An antibody Fv against a group-specific protein from Bacilli

The target is a group-specific protein from Bacilli, or possibly one domain of it. The site spans helices, strands and loops, with hydrophobic side chains lying among several basic ones.

Target sequence: MESQIIEQIKLKIKAFDDNKIFYDLDNLVTITSFSKGHIMNAFFNDSRFRKIRRKIGRKWIFPVQETNTFLKQWILEQPNE

Starting Fv: VH: EVQLVQSGAEVKKPGSSVKVSCKASGYTFNDYAMNWVRQAPGQGLEWMGEINLFDDDIFYAQKFQGRVTITADKSTSTAYMELSSLRSEDTAVYYCARTLEPFSDYFFLAYWGQGTTVTVSS VL: DIQMTQSPSSLSASVGDRVTITCRISENAGNNLAWYQQKPGKAPKLLIYAADNLADGVPSRFSGSGSGTDFTLTISSLQPEDFATYYCQHSNEYASTFGQGTKLEIK

Predicted structure:
């Protein structure tokens, strides 16, 4: 019982370490495959994304789940030519 | 070609203010941040603050909080730095400097103005 | 408050020498470190950004290394035009900070 509980806690700690809570701007570049300039011109100022993005001092951070949900919808709205 | 051209040298009395301009050309002014850095004679570089033109946020070094005002006029692509309540210790060369990348969390300074000498003497 | 310490504060060297300048930062900077060169009467010039990337037009004899708290600028074979003052710079969420500078003089 105790050792199984400890193993579950270790697995949850490892899963948390593997799952980011926030992206930084470099993470956003990586996950989208867009340059920073393209992100700025494409979706950074979209009214939905303005409600998701956050700024700590001079640096931007983005909640992971809300960002992923937005991007999945946003890409479907882009031209498929 | 990126160019940052600053206003000319100034001689000021203690207690007065100075406003230095930095006219930018050769790039999209609104995409980058503009920084102000000073250097007293024989001394190192000292960051004063930054205006980020793409989101209009302004940040000041704690040492200058309350005495420095950084502004910009997007229609003329010109940044300004005003330092009030001048003292002899404010005698320095004042530089504007633009960040290397547009829209970045890294604030490396790739392009610098020629510098503006401000002399504060009685 | 970020504290940045360059070593040495000054040095004399001869043309052809290998020169190493270090920068230590009081917090973990990752790769957020730049090196600048400044000649008398002139504005600083960006040499190295993101710890180890050469800026455009910078000769390959300049290199940067390090991560975290300890960073190094190396000039592999010193040239006459390299006599200058060198500054490191780090930025966090709230401020940018320069090291105190390293003056490199010709012997």
């Amino acid at each position: 019982m105790e050792s199984q509980i400890i193993e579950q806690i270790k697995l949850k700690i490892k899963a948390f370490d593997d799952n980011k809570i926030f992206y930084d701007l470099d993470n956003l570049v990586t996950i989208t495959s867009f340059s920073k300039g393209h992100i700025m011109n494409a979706f950074f100022n979209d009214s939905r994304f303005r409600k998701i993005r956050r700024k700590i001092g001079r640096k931007w951070i983005f909640p992971v789940q809300e960002t992923n949900t937005f991007l999945k919808q946003w890409i479907l709205e882009q031209p498929n030519e | 070609e990126v160019q940052l051209v600053q206003s000319g040298a100034e001689v000021k009395k203690p207690g007065s203010s100075v406003k230095v301009s930095c006219k930018a050309s050769g790039y999209t002014f609104n995409d980058y941040a503009m920084n102000w850095v000073r250097q007293a004679p024989g001394q190192g570089l000292e960051w004063m603050g930054e205006i980020n033109l793409f989101d209009d946020d302004i940040f000041y070094a704690q040492k200058f909080q309350g005495r420095v005002t950084i502004t910009a006029d997007k229609s003329t692509s010109t940044a300004y730095m005003e330092l009030s309540s001048l003292r002899s210790e404010d005698t320095a060369v004042y530089y504007c400097a633009r960040t290397l990348e547009p829209f970045s969390d890294y604030f490396f300074l790739a392009y610098w103005g020629q510098g503006t000498t401000v002399t504060v003497s009685s | 408050d970020i504290q940045m310490t360059q070593s040495p504060s000054s040095l004399s060297a001869s043309v052809g020498d290998r020169v190493t300048i270090t920068c230590r930062i009081s917090e973990n900077a990752g790769n957020n470190l730049a090196w600048y060169q400044q000649k008398p009467g002139k504005a600083p010039k960006l040499l190295i950004y993101a710890a180890d990337n050469l800026a455009d037009g910078v000769p390959s004899r300049f290199s940067g290394s390090g991560s975290g708290t300890d960073f190094t600028l190396t000039i592999s074979s010193l040239q006459p035009e390299d006599f200058a003052t060198y500054y490191c710079q780090h930025s966090n969420e709230y401020a940018s900070t320069f090291g105190q500078g390293t003056k490199l003089e010709i012997k």

All the structures and binding outcomes here come from computation, not experiment. Numbering runs sequentially along each chain, not by an antibody scheme. Antibody residues are marked heavy-chain or light-chain, and unmarked residues are the target's. Each variant is compared with the template, the best design so far.

We begin with heavy-chain F103I + light-chain S96T. The phenylalanine, in CDR-H3, rests on target L25, K36, M40 and F44, and the CDR-L3 serine hydrogen-bonds to R58. Where these replacements are made, predicted affinity climbs, and the variant becomes the template. Both new residues keep those contacts, while heavy-chain F54 now reaches N45 and W60. The smaller isoleucine may let neighbouring loops settle closer, though the threonine could also contribute.

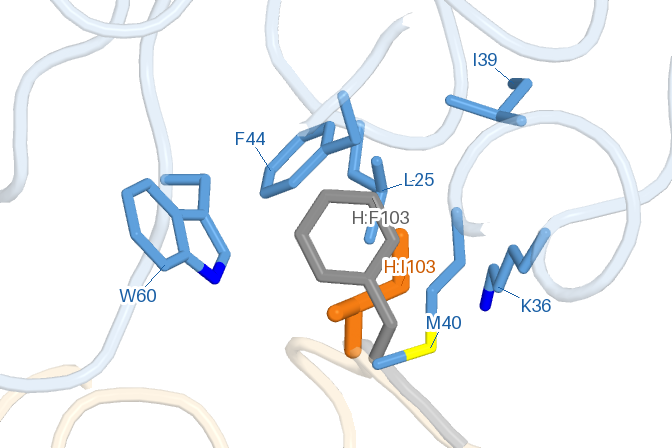
Heavy-chain F103I beside target L25, M40 and F44, with the old side chain gray, the new one orange and target residues blue. Here and below, any dashes link polar atoms that lie close in one sampled model; only those that persist from model to model count as bonds in the text.

In light-chain Y94H + T96R, the tyrosine had lain against G57 and the threonine had bonded to R58. When this pair enters the template, predicted binding declines sharply. No reliable pose emerges, so there are no contacts to read, but an arginine facing R58 would plausibly crowd and repel it.

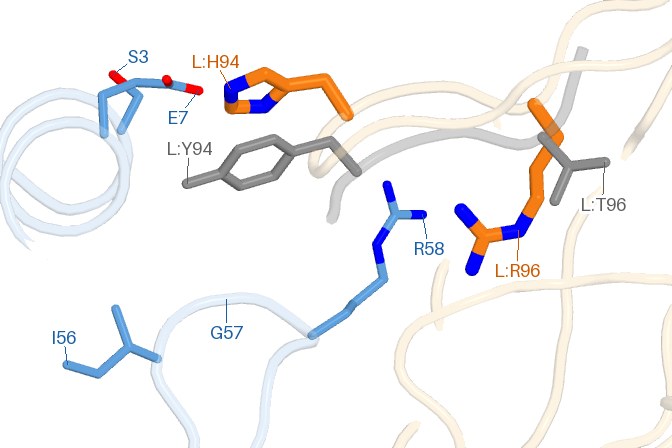
Light-chain Y94H + T96R with target I56, G57 and R58.

Heavy-chain I103D + F107Q replaces the isoleucine on the hydrophobic patch and a ring lying along R58 and K59. The model suggests that this leaves affinity far lower than before. The aspartate forms a salt bridge with K36 but abandons L25, M40 and F44 and sits near the like-charged D26; the glutamine retains only R58. The new ion pair probably cannot repay the lost nonpolar burial.

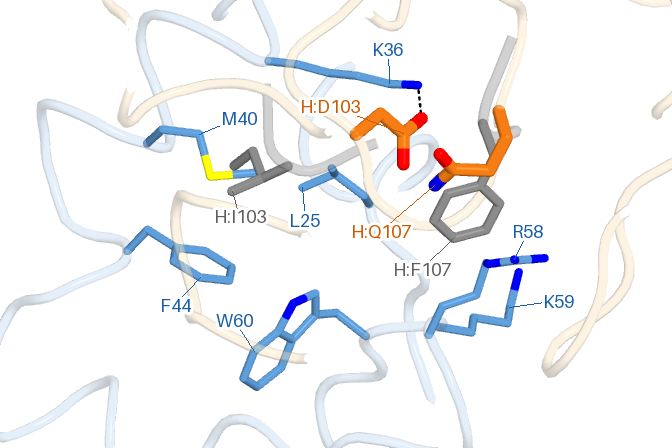
Heavy-chain I103D + F107Q with target L25, K36, M40, R58 and K59.

Next is heavy-chain F54Y + D105S + light-chain T96K. The CDR-H2 phenylalanine touches M40, F44, N45, R53 and W60; the aspartate touches L25 and K59 and bonds to the W60 backbone; the threonine bonds to R58. The modelled interface is plausibly much less stable, and again no pose is trustworthy. A positive charge beside R58 is once more a suspect, though not an isolated one.

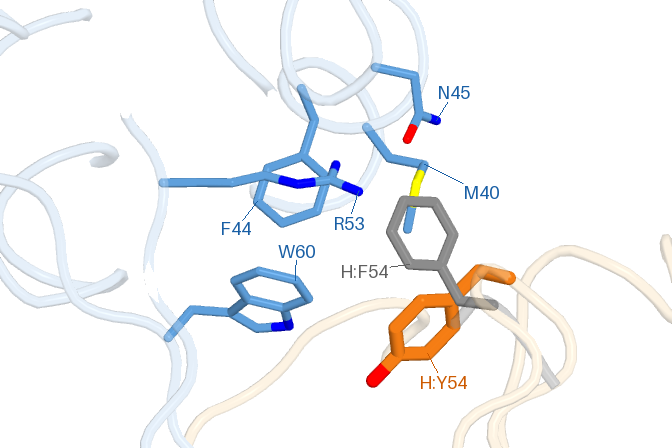
Heavy-chain F54Y with target M40, F44, N45, R53 and W60.

Heavy-chain F54L + D105Y alters the same ring over M40 and F44 and the same aspartate at the W60 backbone. This variant is predicted to bind less tightly than the template. Leucine keeps M40, F44 and W60 but lets go of N45 and R53. Tyrosine covers D24, L25 and K59 without the backbone hydrogen bond, whose loss may be the cost.

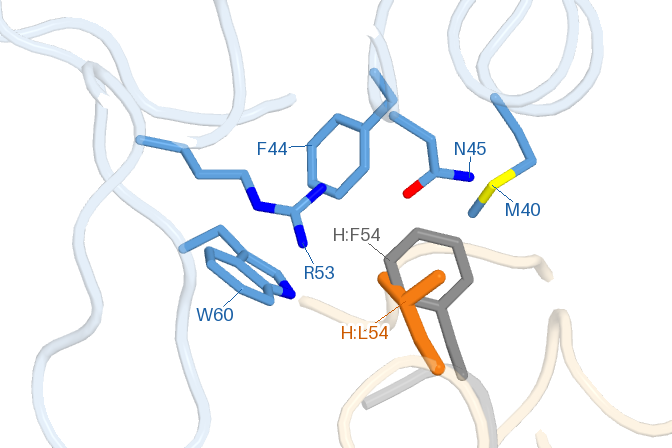
Heavy-chain F54L with target M40, F44 and W60.

In heavy-chain D31Y + N52D + F54I, the original CDR-H1 aspartate meets M40, the asparagine only grazes K55, and the ring spans M40 to W60. Our model suggests that the combination enhances recognition, and it becomes the template. Tyrosine lies on M40 and N41 and hydrogen-bonds to the latter. The new aspartate pairs with K55, while heavy-chain D55 switches from K55 to R53. Isoleucine covers the same residues leucine did, so the added polar contacts are an attractive explanation, although the three replacements cannot be separated.

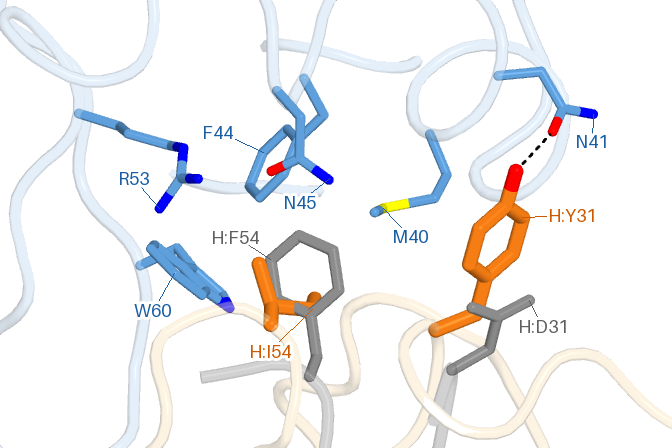
Heavy-chain F54I + D31Y with target M40, N41, F44 and W60.

Heavy-chain Y31V + D105I removes that tyrosine from M40 and N41, and the aspartate from L25, K59 and the W60 backbone. With these in place, predicted affinity falls steeply. Valine reaches only M40, and isoleucine merely brushes the target. Neither side chain can hydrogen-bond, and neither seems to offer packing in exchange.

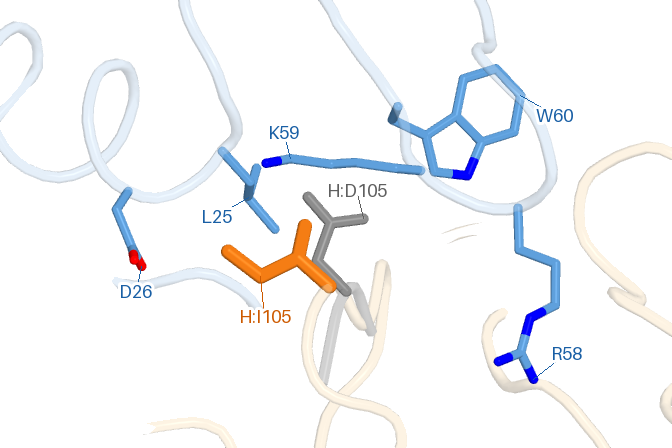
Heavy-chain D105I with target L25, D26, K59 and W60.

Heavy-chain D55Y + light-chain Y94K + T96D changes residues that respectively pair with R53, rest on G57 and bond to R58. When they are introduced, computed binding declines greatly. The new tyrosine lies on K55 and W60 and bonds to the R53 backbone, the lysine scarcely reaches R58, and the aspartate forms a salt bridge with R58. However, heavy-chain D57 loses its bridge to K55. Weaker charge pairing from CDR-H2 may be responsible; in any case, an acid facing R58 does not rescue the set.

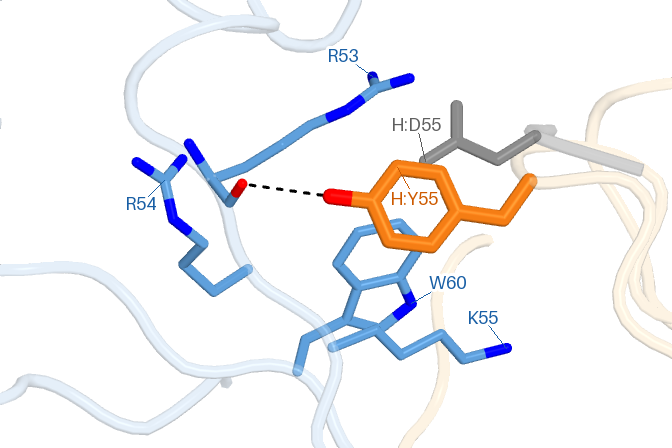
Heavy-chain D55Y with target R53, K55 and W60.

In heavy-chain I54Y + I103M + light-chain E93I, both isoleucines had shared M40, F44 and W60, and the glutamate had touched K59 and bonded to R58 backbone to backbone. The model puts affinity lower than before. Tyrosine loses F44, and methionine trades I39 and W60 for K36. Light-chain I93 keeps the backbone bond and adds I56. The compact, branched pair may simply fit the hydrophobic patch better.

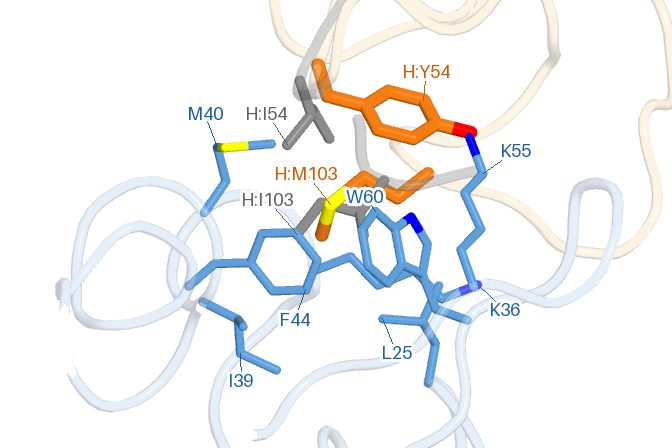
Heavy-chain I103M + I54Y with target L25, K36, M40, F44 and W60.

Heavy-chain Y31F + E50Y + I103M involves the hydrogen bond to N41, a salt bridge to R58 and the isoleucine on the patch. The predicted interface is plausibly less stable. Phenylalanine keeps the packing but lacks the hydroxyl, tyrosine touches R58 without balancing its charge, and methionine again misses W60. Any of these losses could account for the result.

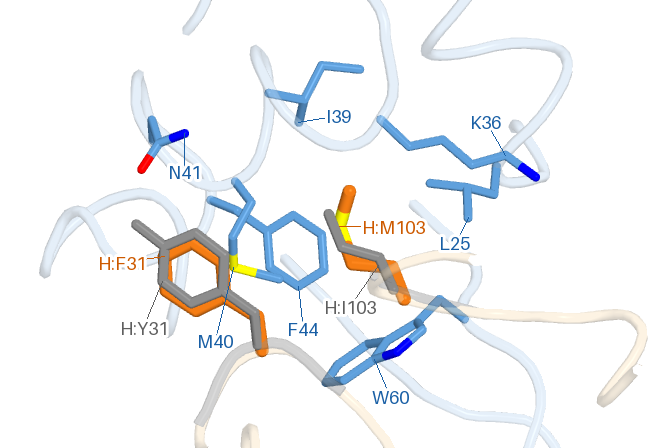
Heavy-chain I103M + Y31F with target L25, M40, N41 and F44.

Heavy-chain D52I + D105W takes out the aspartates engaging K55 and the W60 backbone. This variant is expected to bind less tightly than the template. Isoleucine leans on R58, while tryptophan covers L25, D26 and K36 and hydrogen-bonds to D26. That extra surface apparently does not make up for the two polar anchors removed.

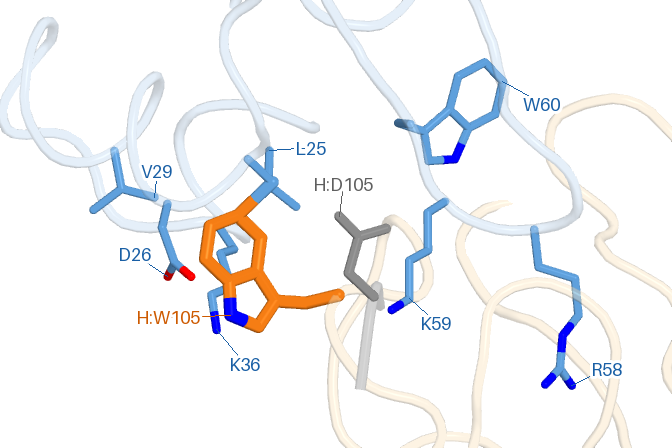
Heavy-chain D105W with target L25, D26 and K36.

In heavy-chain Y31N + D55Y + F107S, the outgoing residues contact M40 and N41, R53, and R58 and K59, respectively. Our model suggests that the change badly hinders recognition. Asparagine misses N41, and serine bonds to R58 but leaves K59. The new tyrosine meets F44, R53 and W60, while heavy-chain I54 loses F44 and W60, as though displaced by it. Removing two well-placed rings probably adds to the damage.

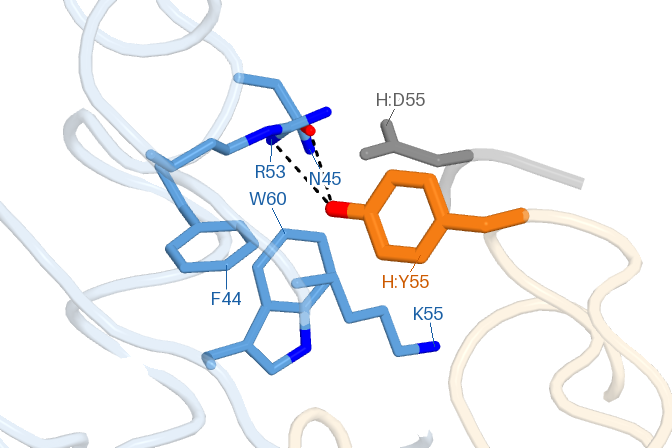
Heavy-chain D55Y with target F44, R53 and W60.

Heavy-chain E50V + P102F + light-chain N92D replaces the glutamate paired with R58, a proline against K36 and an asparagine whose backbone bonds to R58. Where these are made, predicted affinity drops a long way. The backbone bond survives, but valine hardly reaches R58. Phenylalanine spreads over K36, G37 and M40, and heavy-chain Y31 loses N41. The missing salt bridge and crowding by the new ring are both plausible causes.

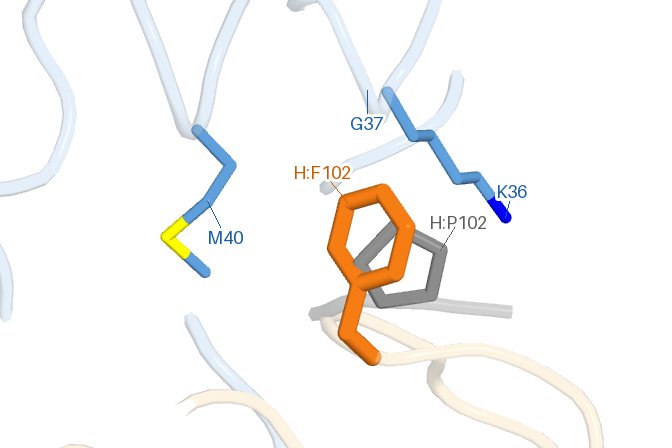
Heavy-chain P102F with target K36, G37 and M40.

Heavy-chain D52E + P102R + S104N alters the aspartate at K55, the proline at K36 and a serine only skimming R58 and W60. Introduced into the template, it weakens predicted binding severely. Glutamate preserves the salt bridge, and asparagine makes little contact. Arginine takes up M40 and N41, which heavy-chain Y31 loses altogether. Both bulky replacements of the proline thus seem to compete with that tyrosine.

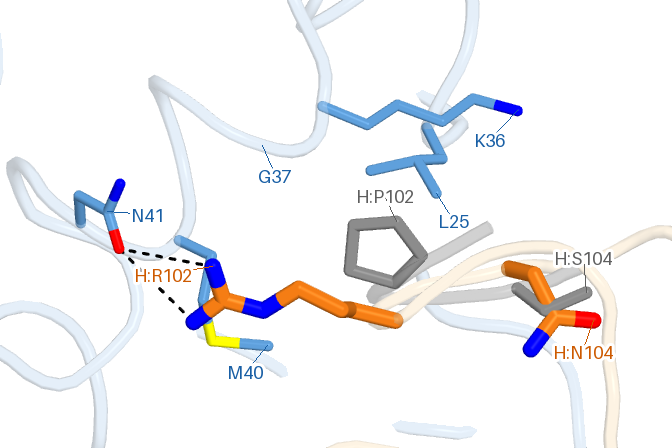
Heavy-chain P102R + S104N with target L25, K36, M40 and N41.

Heavy-chain I54F + I103Q returns to the isoleucines sharing M40, F44 and W60. The model suggests affinity far lower than before. Phenylalanine keeps those contacts and adds N45. Glutamine bonds to W60 but gives up L25, I39 and F44, and heavy-chain D105 loses its backbone bond and lies near D24 and D26. Since an earlier template carried this phenylalanine, the polar glutamine is the likelier culprit.

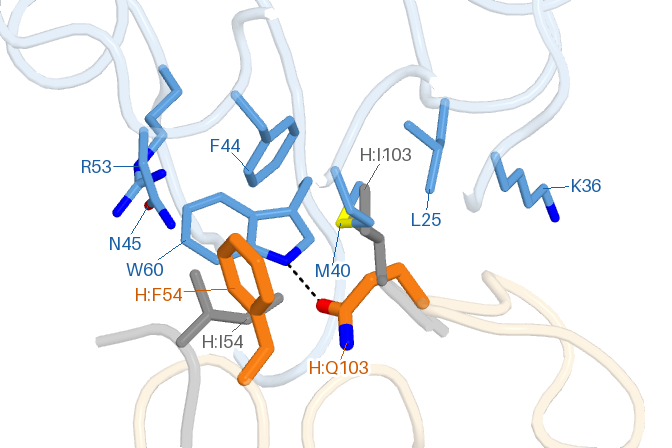
Heavy-chain I103Q + I54F with target L25, M40, F44 and W60.

Heavy-chain Y106K + light-chain Y94R replaces a tyrosine hydrogen-bonded to D26 and another resting on G57. The modelled interface is plausibly more stable, and the variant becomes the template. Lysine forms a salt bridge with D26, whereas arginine has only a glancing contact with R58. The charge pair is the more likely source of the gain, though it is not tested alone. Heavy-chain D55 returns to K55. Heavy-chain D105 loses its W60 bond and sits near D26, so that bond is evidently not indispensable, perhaps because the lysine compensates.

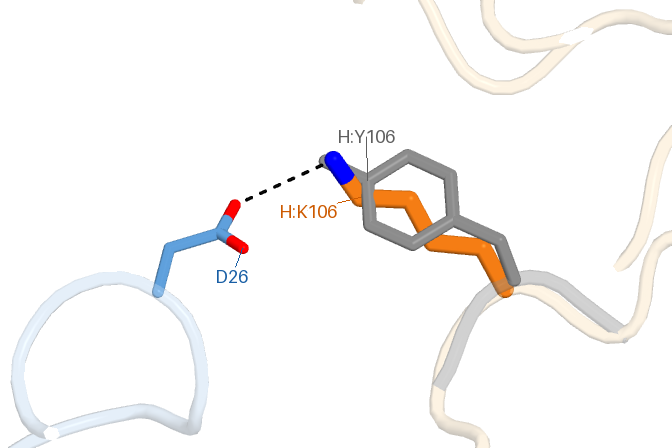
Heavy-chain Y106K with target D26.

This variant is the best overall, carrying heavy-chain D31Y + N52D + F54I + F103I + Y106K and light-chain Y94R + S96T. Its pose is modelled with confidence, and its predicted binding is far better than that of the starting Fv.

Final Fv: VH: EVQLVQSGAEVKKPGSSVKVSCKASGYTFNYYAMNWVRQAPGQGLEWMGEIDLIDDDIFYAQKFQGRVTITADKSTSTAYMELSSLRSEDTAVYYCARTLEPISDKFFLAYWGQGTTVTVSS VL: DIQMTQSPSSLSASVGDRVTITCRISENAGNNLAWYQQKPGKAPKLLIYAADNLADGVPSRFSGSGSGTDFTLTISSLQPEDFATYYCQHSNERATTFGQGTKLEIK

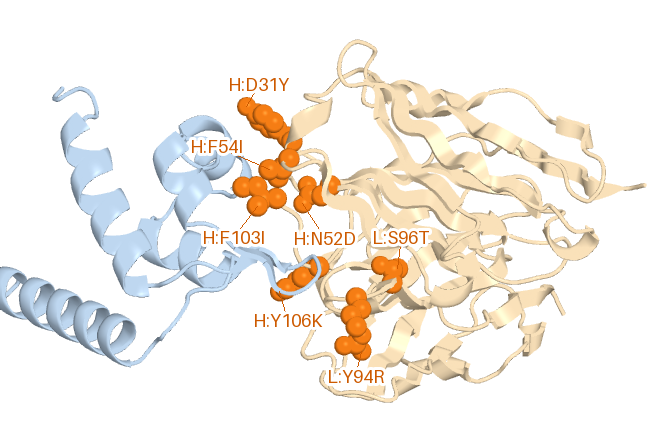
The whole final complex, with the target pale blue, the binder pale orange and side chains that differ from the start as orange spheres.

The predictions favor compact hydrophobic side chains, here isoleucines, at heavy-chain 54 and 103 over the patch formed by L25, I39, M40, F44 and W60. They favor tyrosine at heavy-chain 31 for M40 and N41, and phenylalanine at heavy-chain 107 along R58 and K59. Around this core, charges should be complementary: heavy-chain E50 for R58, D52, D55 and D57 of the heavy chain for K55, heavy-chain E101 for K36 and heavy-chain K106 for D26. CDR-L3 holds R58 through backbone hydrogen bonds and a small hydroxyl side chain at light-chain 96.

The predictions disfavor polar residues at heavy-chain 103, bulk at heavy-chain 102, charge at light-chain 96 and trading the CDR-H2 acids for uncharged bulk. No variant replacing heavy-chain D105 improves on its template, despite the nearby D26. Because every variant combines replacements, these preferences remain inferences about individual positions.